# Shaping a nanobody to the surface of a cupin

A glutamate sits on a strand of the target, ringed by polar side chains from a nanobody. The target is a cupin type-2 domain-containing protein, and the site spans several of its strands and loops. The structures here are models, and every effect on binding comes from a calculation on the interface rather than a measurement.

The target sequence: MFVYNNDIQLEDLGDGISRKVLAHNDNMMAVEVHFEKGAIGAMHNHPHEQLTYVLSGAFEFTIGDEIKIVKAGDTMYKEPSIEHGCVCLEAGVLLDNFTPMRKDFI

The starting nanobody: QLQLVESGGGLVQAGGSLRLSCTASGSIYQAGWFRQGPGKEREFVAYINGKGGSTYYADSVKGRFTISRDNAKNTLYLQMNSLKSEDTAVYYCAASPAGSSDPPLVWGKGTRVTVSS

Predicted structure:
């Protein structure tokens, strides 16, 4: 399966956040999430494991009780159901990888 | 449902100061101030993390504005000093509620700030 980024339109989620659902099957899903500076990814949890690669920009993430700044090239692992959220410090893009897939995104 | 009410807006001369307040109906986690100037998109002003108390500011307000919170009162503040005409906007607070719920950010209705020359 080949998925070409330029063929996918950004879905506006509001509040300075937008998303592209990329390649996926039932077991895994890749998603780009685009943030404007100051946009807040609200604290939440979900049962999906999540591995995030910072493609660009800078973010302060809260994962459980840990608070760290991450920049392009950094990665984060989010355990099933762990509370997490962020604020965008420099406009950028996250590559979120979920297992299993986020059925709620399609 | 978490509710947010801003207050403290008004008319002020350039170089003056105002303090905005945002009172929440419950505990808040992430909190921030945003503003929308005439004919402009809403923009980020300041953020405070409910854990650890880290703060971040838009470049245009850094050094002039200070965000703070009083958790006992569920209240967020924005101290605005050295105001400029470019700071004229409707100011909104936004917050995520504390707890396991996963709602989007909650927004206040806004308070108007007008900076005159």
């Amino acid at each position: 399966m080949f998925v070409y980024n330029n063929d996918i339109q950004l879905e506006d989620l509001g509040d300075g956040i937008s998303r592209k659902v990329l390649a996926h099957n039932d077991n895994m899903m890749a998603v780009e999430v685009h943030f404007e500076k100051g946009a807040i990814g609200a604290m939440h949890n979900h049962p999906h494991e999540q591995l995030t690669y910072v493609l660009s920009g800078a973010f302060e993430f809260t994962i459980g009780d840990e608070i760290k700044i991450v920049k392009a090239g950094d990665t984060m692992y989010k355990e099933p159901s762990i509370e997490h959220g962020c604020v965008c410090l420099e406009a950028g893009v996250l590559l979120d990888n979920f297992t299993p897939m986020r059925k709620d995104f399609i | 449902q978490l509710q947010l009410v801003e207050s403290g807006g008004g008319l002020v001369q350039a170089g003056g100061s105002l303090r905005l307040s945002c009172t929440a109906s419950g505990s808040i986690y992430q909190a921030g101030w945003f503003r929308q100037g005439p004919g402009k998109e809403r923009e980020f002003v300041a953020y405070i993390n409910g854990k650890g108390g880290s703060t971040y500011y838009a470049d245009s307000v850094k050094g002039r504005f200070t965000i703070s919170r009083d958790n006992a009162k569920n209240t967020l503040y924005l101290q605005m000093n050295s105001l400029k005409s470019e700071d004229t906007a409707v100011y909104y607070c936004a917050a995520s509620p504390a707890g396991s719920s996963d709602p989007p950010l909650v927004w206040g209705k806004g308070t108007r700030v007008t900076v005159s020359s």

Residues are numbered sequentially along each chain, with no antibody scheme, which makes that glutamate E60. Each round mutates the best design so far, called the reference, and is compared with it.

## Round 1: Position 104

The first mutation is P to R at position 104, where the nanobody's proline has no consistent contact with the target. Predicted affinity increases greatly, and the variant becomes the reference.

The arginine only grazes target A42. Nearby, binder L105 now rests against A42, while binder F34 loses target G38. Removing a rigid proline may let the loop settle differently, since the arginine's own contact hardly explains the gain.

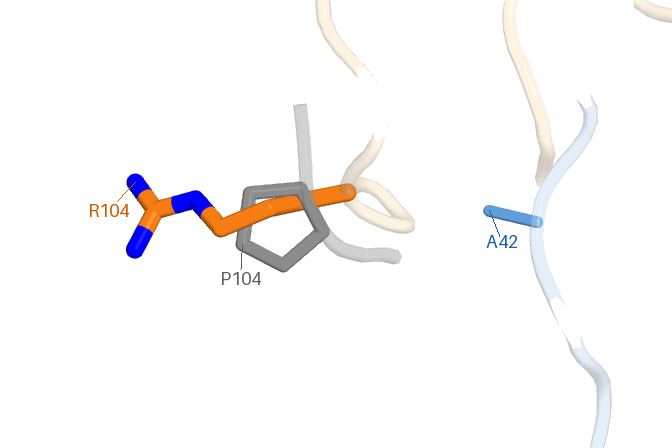
P to R at position 104 beside target A42, with the old side chain gray, the new one orange and the target blue. The close-ups each come from a single predicted structure, whose polar contacts are dashed; the text counts only contacts that most of the models share.

## Round 2: Position 49

Binder N49 hydrogen-bonds to target E60 and T62. With N to K at position 49, the design scores far below the reference.

The model cannot place this variant reliably, so its contacts are unknown. A lysine near a glutamate looks attractive, but it may be too long to reproduce the bonds of a compact amide.

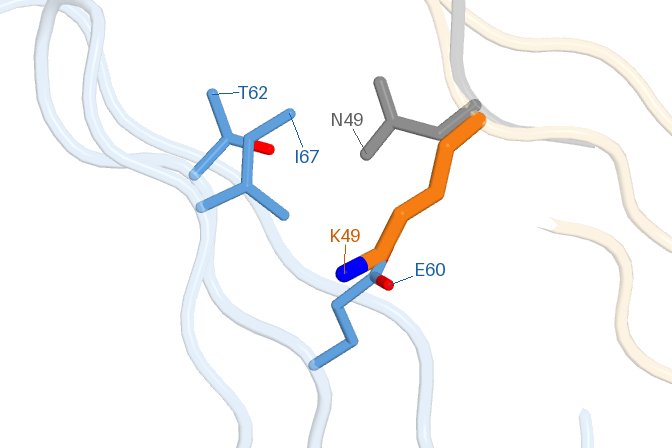
N to K at position 49, laid onto the reference pose, with target E60, T62 and I67.

## Round 3: Positions 54 and 56

This round pairs S to D at position 54 with Y to H at position 56. Both original residues hydrogen-bond to target E60, and the tyrosine also lies against target E60, V87 and L89. The result is a poorer predicted binder and is set aside.

The histidine keeps the hydrogen bond but packs only against L89. The aspartate puts a negative charge beside E60, and binder N49 loses its hydrogen bonds. Repulsion and reduced packing could both contribute.

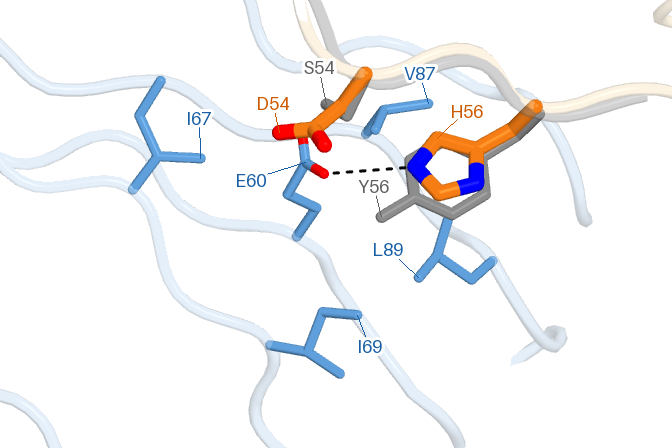
S to D at position 54 and Y to H at position 56, with target E60, V87 and L89.

## Round 4: Position 30

Next comes Q to R at position 30. The glutamine touches target I40 and M43 and hydrogen-bonds to the target backbone at G41, M43 and C86. The calculation strongly disfavors the mutation.

No dependable binding pose emerges. Arginine is longer and charged, and its side chain cannot accept hydrogen bonds, so it probably fits poorly against this stretch of backbone.

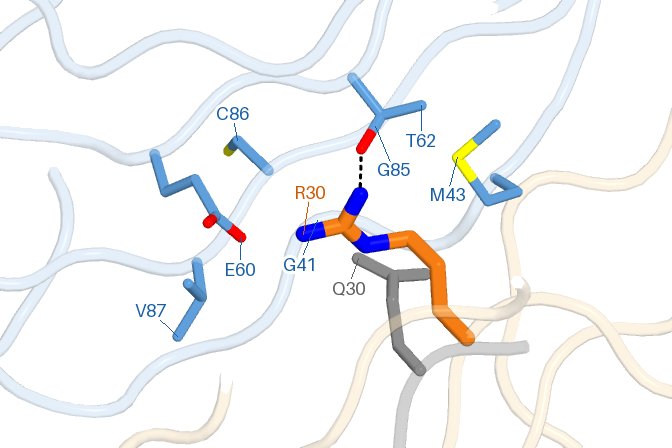
Q to R at position 30, with target G41, M43, E60 and C86.

## Round 5: Positions 49 and 100

Here N to V at position 49 accompanies S to I at position 100. The asparagine bonds to target E60 and T62, while the serine just brushes target E83. Predicted affinity decreases sharply.

The modelled complex is too uncertain to read. Valine cannot make the asparagine's side-chain hydrogen bonds, which is a plausible cause, but the isoleucine may share the blame.

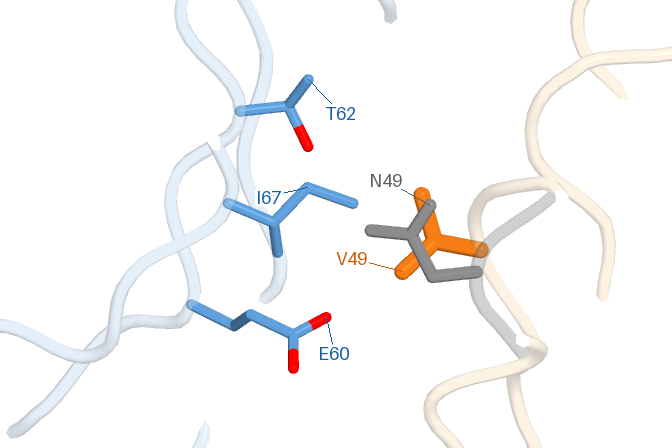
N to V at position 49, with target E60, T62 and I67.

## Round 6: Positions 29 and 105

The mutations are Y to F at position 29 and L to Q at position 105. The tyrosine leans on target M43, and the leucine covers target I40 and A42. The modelled interface deteriorates badly.

The phenylalanine keeps M43 and adds target T62, whereas the glutamine keeps I40 but loses A42. A polar amide may be a poor cover for this nonpolar patch, though the loss of the tyrosine hydroxyl could matter too.

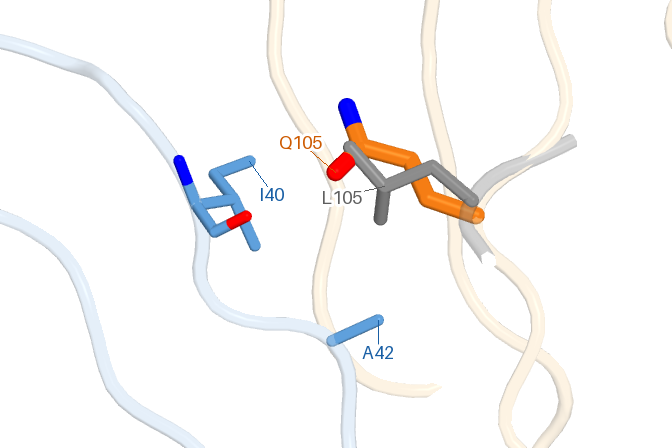
L to Q at position 105, with target I40 and A42.

## Round 7: Positions 101 and 103

This variant carries S to T at position 101 and P to G at position 103. The serine has no lasting target contact, and the proline sits against target H44. It scores above the reference, and both mutations are carried forward.

The threonine skims target M43 and H44, the glycine skims target A42 and H44, and binder F34 regains target G38. With such light contacts, a change in loop shape or flexibility is a plausible reason. This round alone cannot credit either mutation.

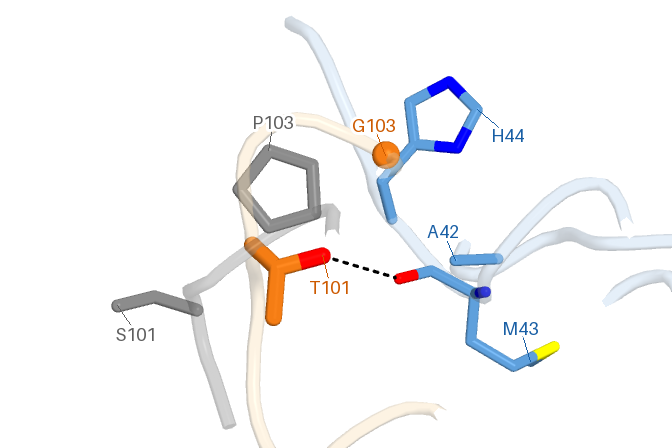
S to T at position 101 and P to G at position 103, with target A42, M43 and H44.

## Round 8: Positions 30 and 52

Now Q to F at position 30 joins G to L at position 52. The glutamine bonds to the target backbone and contacts target I40, A42 and M43, while the glycine scarcely reaches target I67. The pair makes a much poorer predicted binder.

The phenylalanine keeps that packing and extends it to target T62 and G85, and the leucine settles against I67. Binder S96 and S100 even gain hydrogen bonds. The ring cannot replace the glutamine's bonds, however, and that may outweigh the additions, although the two mutations are not tested apart.

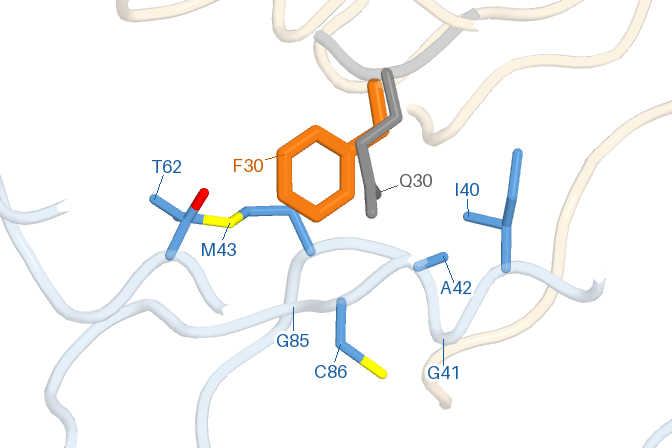
Q to F at position 30, with target I40, G41, A42, M43, T62, G85 and C86.

## Round 9: Position 96

Binder S96 rests against target A42, and the mutation is S to F at position 96. The variant scores far below the reference.

The ring contacts target I40 as well as A42, and binder R104 gains a salt bridge to target D15, but binder L105 loses I40. The bulky side chain probably crowds a patch that the leucine already covers.

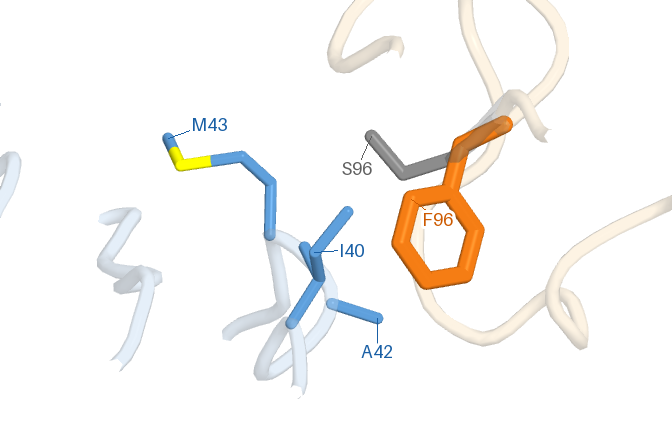
S to F at position 96, with target I40, A42 and M43.

## Round 10: Positions 99 and 100

This round combines G to L at position 99 with S to V at position 100. The glycine has no regular partner, and the serine hydrogen-bonds to target N45. Predicted affinity is essentially unchanged, so the reference stays.

The leucine finds no partner either, and the valine trades the N45 bond for packing against target E83. That exchange may be roughly even.

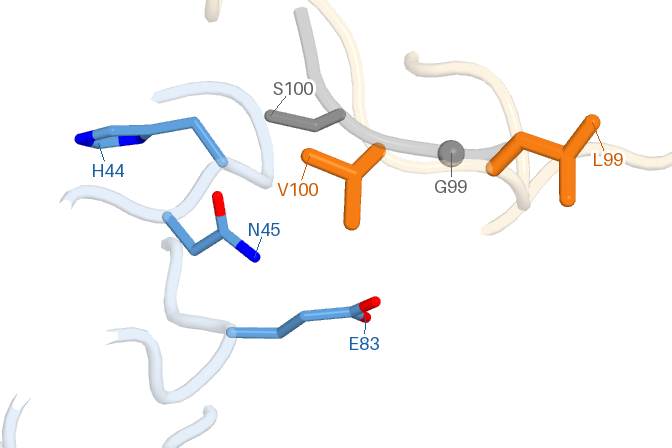
G to L at position 99 and S to V at position 100, with target H44, N45 and E83.

## Round 11: Position 54

The mutation S to W at position 54 replaces a serine that hydrogen-bonds to target E60. The modelled interface deteriorates severely.

Tryptophan spreads over target E60, I69 and L89, and binder Y56 gains a bond to the backbone of L89. Yet the serine's bond is gone, and binder N49 loses its bonds to target E60 and T62, as in round 3. The polar network seems to need a small, neutral residue here.

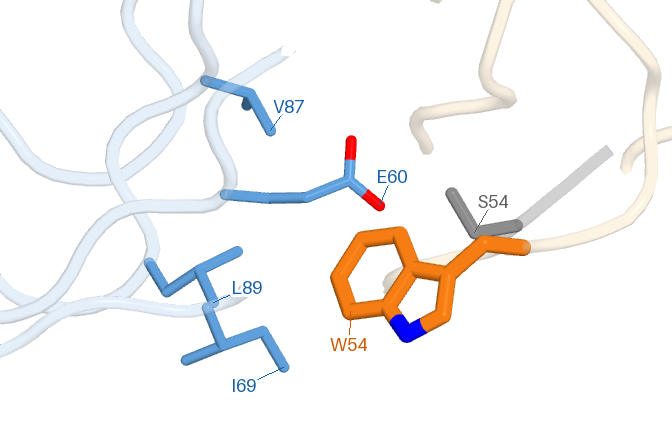
S to W at position 54, with target E60, I69, V87 and L89.

## Round 12: Position 30

Next is Q to N at position 30. The glutamine contacts target I40, A42 and M43 and bonds to the backbone of target G41, M43 and C86. The calculation favors the mutation, and it joins the reference.

Asparagine gives up I40, A42 and C86 but keeps the G41 and M43 bonds and the M43 packing. Binder S96 now touches M43 and bonds to its backbone, and binder S100 pairs backbone to backbone with target N45. The shorter amide may let the neighboring loop draw closer. Those loop bonds also appear in round 8, so they seem insufficient alone.

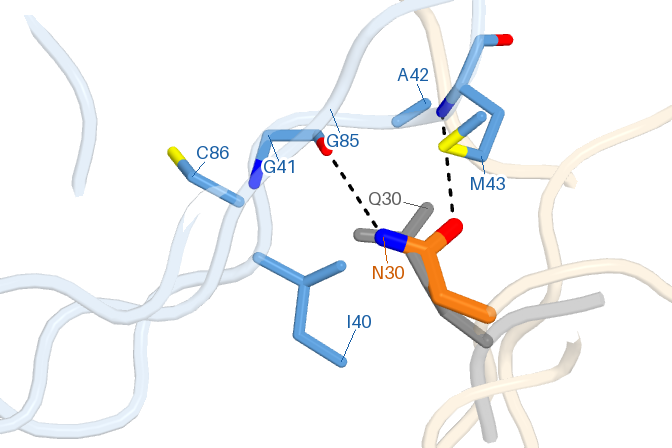
Q to N at position 30, with target I40, G41, A42, M43 and C86.

## Round 13: Position 101

Binder T101 lightly touches target H44 and N45, and T to S at position 101 restores the starting residue. The variant scores level with the reference, which keeps its threonine.

Serine makes the same faint contacts, and binder R42 gains a salt bridge to target D15 without evident benefit. This suggests that the glycine at binder position 103 accounts for the gain in round 7.

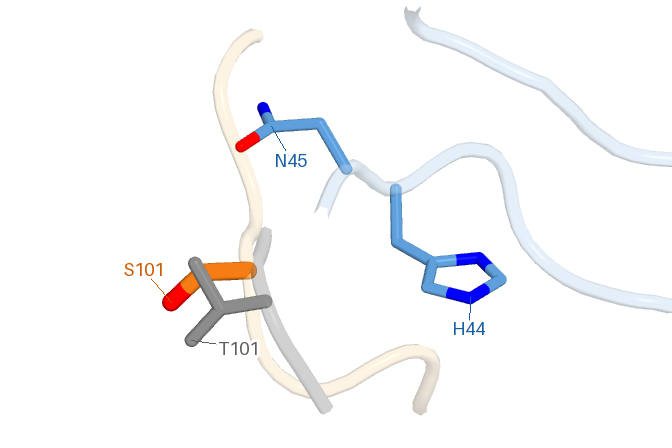
T to S at position 101, with target H44 and N45.

## Round 14: Position 49

With N to W at position 49, an indole replaces the amide that bonds to target E60 and T62. Predicted affinity decreases steeply.

The calculation yields no trustworthy arrangement of the complex. Variants with lysine, valine and tryptophan here all fare badly, suggesting that the site needs both asparagine's size and its hydrogen bonding.

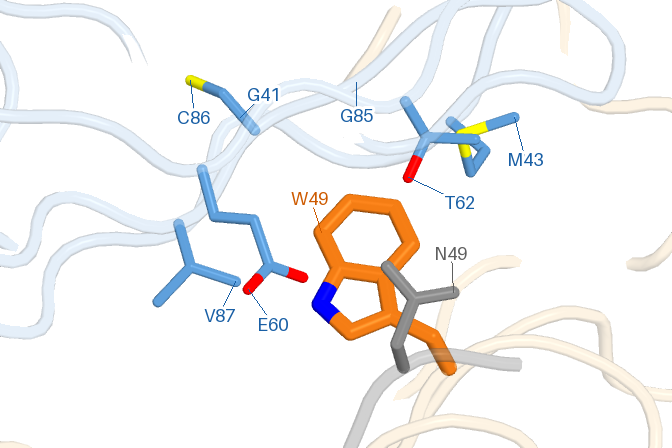
N to W at position 49, with target M43, E60, T62 and V87.

## Round 15: Positions 96 and 105

The mutations are S to E at position 96 and L to I at position 105. The serine contacts target A42 and M43 and bonds to the M43 backbone, while the leucine lies on target I40 and A42. The pair is heavily disfavored by the calculation.

The pose is too uncertain to assign contacts. Glutamate may force charge and length into a tight space, and isoleucine's branching may disturb packing, but their effects cannot be separated.

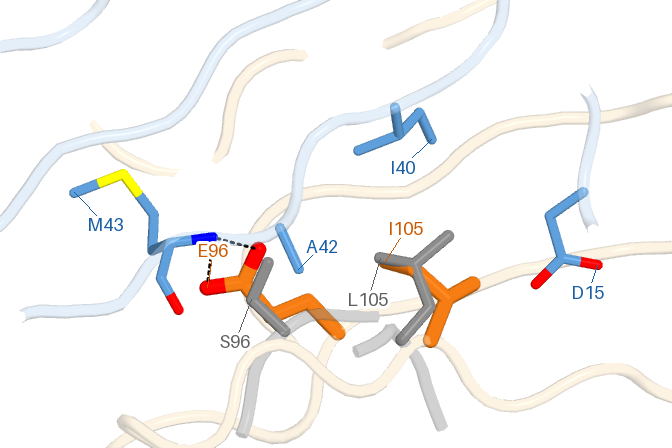
S to E at position 96 and L to I at position 105, with target D15, I40, A42 and M43.

## Round 16: Position 101

Here the mutation is T to K at position 101, where the threonine grazes target H44 and N45. The variant is a comparable predicted binder, and the reference stands.

Lysine hydrogen-bonds to N45 and packs against it. The cost of ordering a long, flexible side chain may offset these contacts.

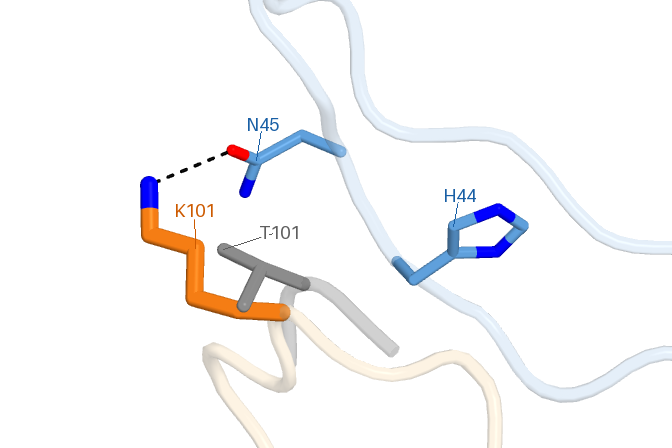
T to K at position 101, with target H44 and N45.

## What this target wants from a binder

The best design is the one from round 12, which scores far above the start and has a confidently modelled interface. It carries Q to N at position 30, S to T at position 101, P to G at position 103 and P to R at position 104.

Its sequence: QLQLVESGGGLVQAGGSLRLSCTASGSIYNAGWFRQGPGKEREFVAYINGKGGSTYYADSVKGRFTISRDNAKNTLYLQMNSLKSEDTAVYYCAASPAGSTDGRLVWGKGTRVTVSS

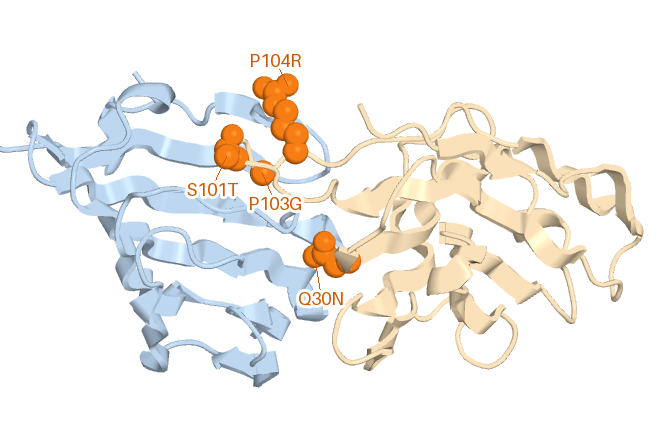
The final complex, with the target pale blue, the nanobody pale orange and the side chains that differ from the start as orange spheres.

The predictions favor compact, neutral hydrogen-bonding side chains at the heart of the interface. Binder N30 and S96 meet the target backbone around G41 and M43, while binder N49, S54 and Y56 surround target E60. The nonpolar patch at target I40 and A42 appears to suit a leucine at binder position 105. Just before it, the calculation prefers glycine and arginine to the prolines at positions 103 and 104, while position 101 accepts serine, threonine or lysine.

Other modelled contacts go untested. Binder F34, F44, Y47 and W107 add aromatic packing, and binder K51 and D59 form salt bridges with target D65 and K37, respectively.

The predictions argue against bulky or charged replacements at binder positions 30, 49, 54 and 96. On this surface, added packing is disfavored when it displaces well-placed hydrogen bonds or a neighbor that already fits.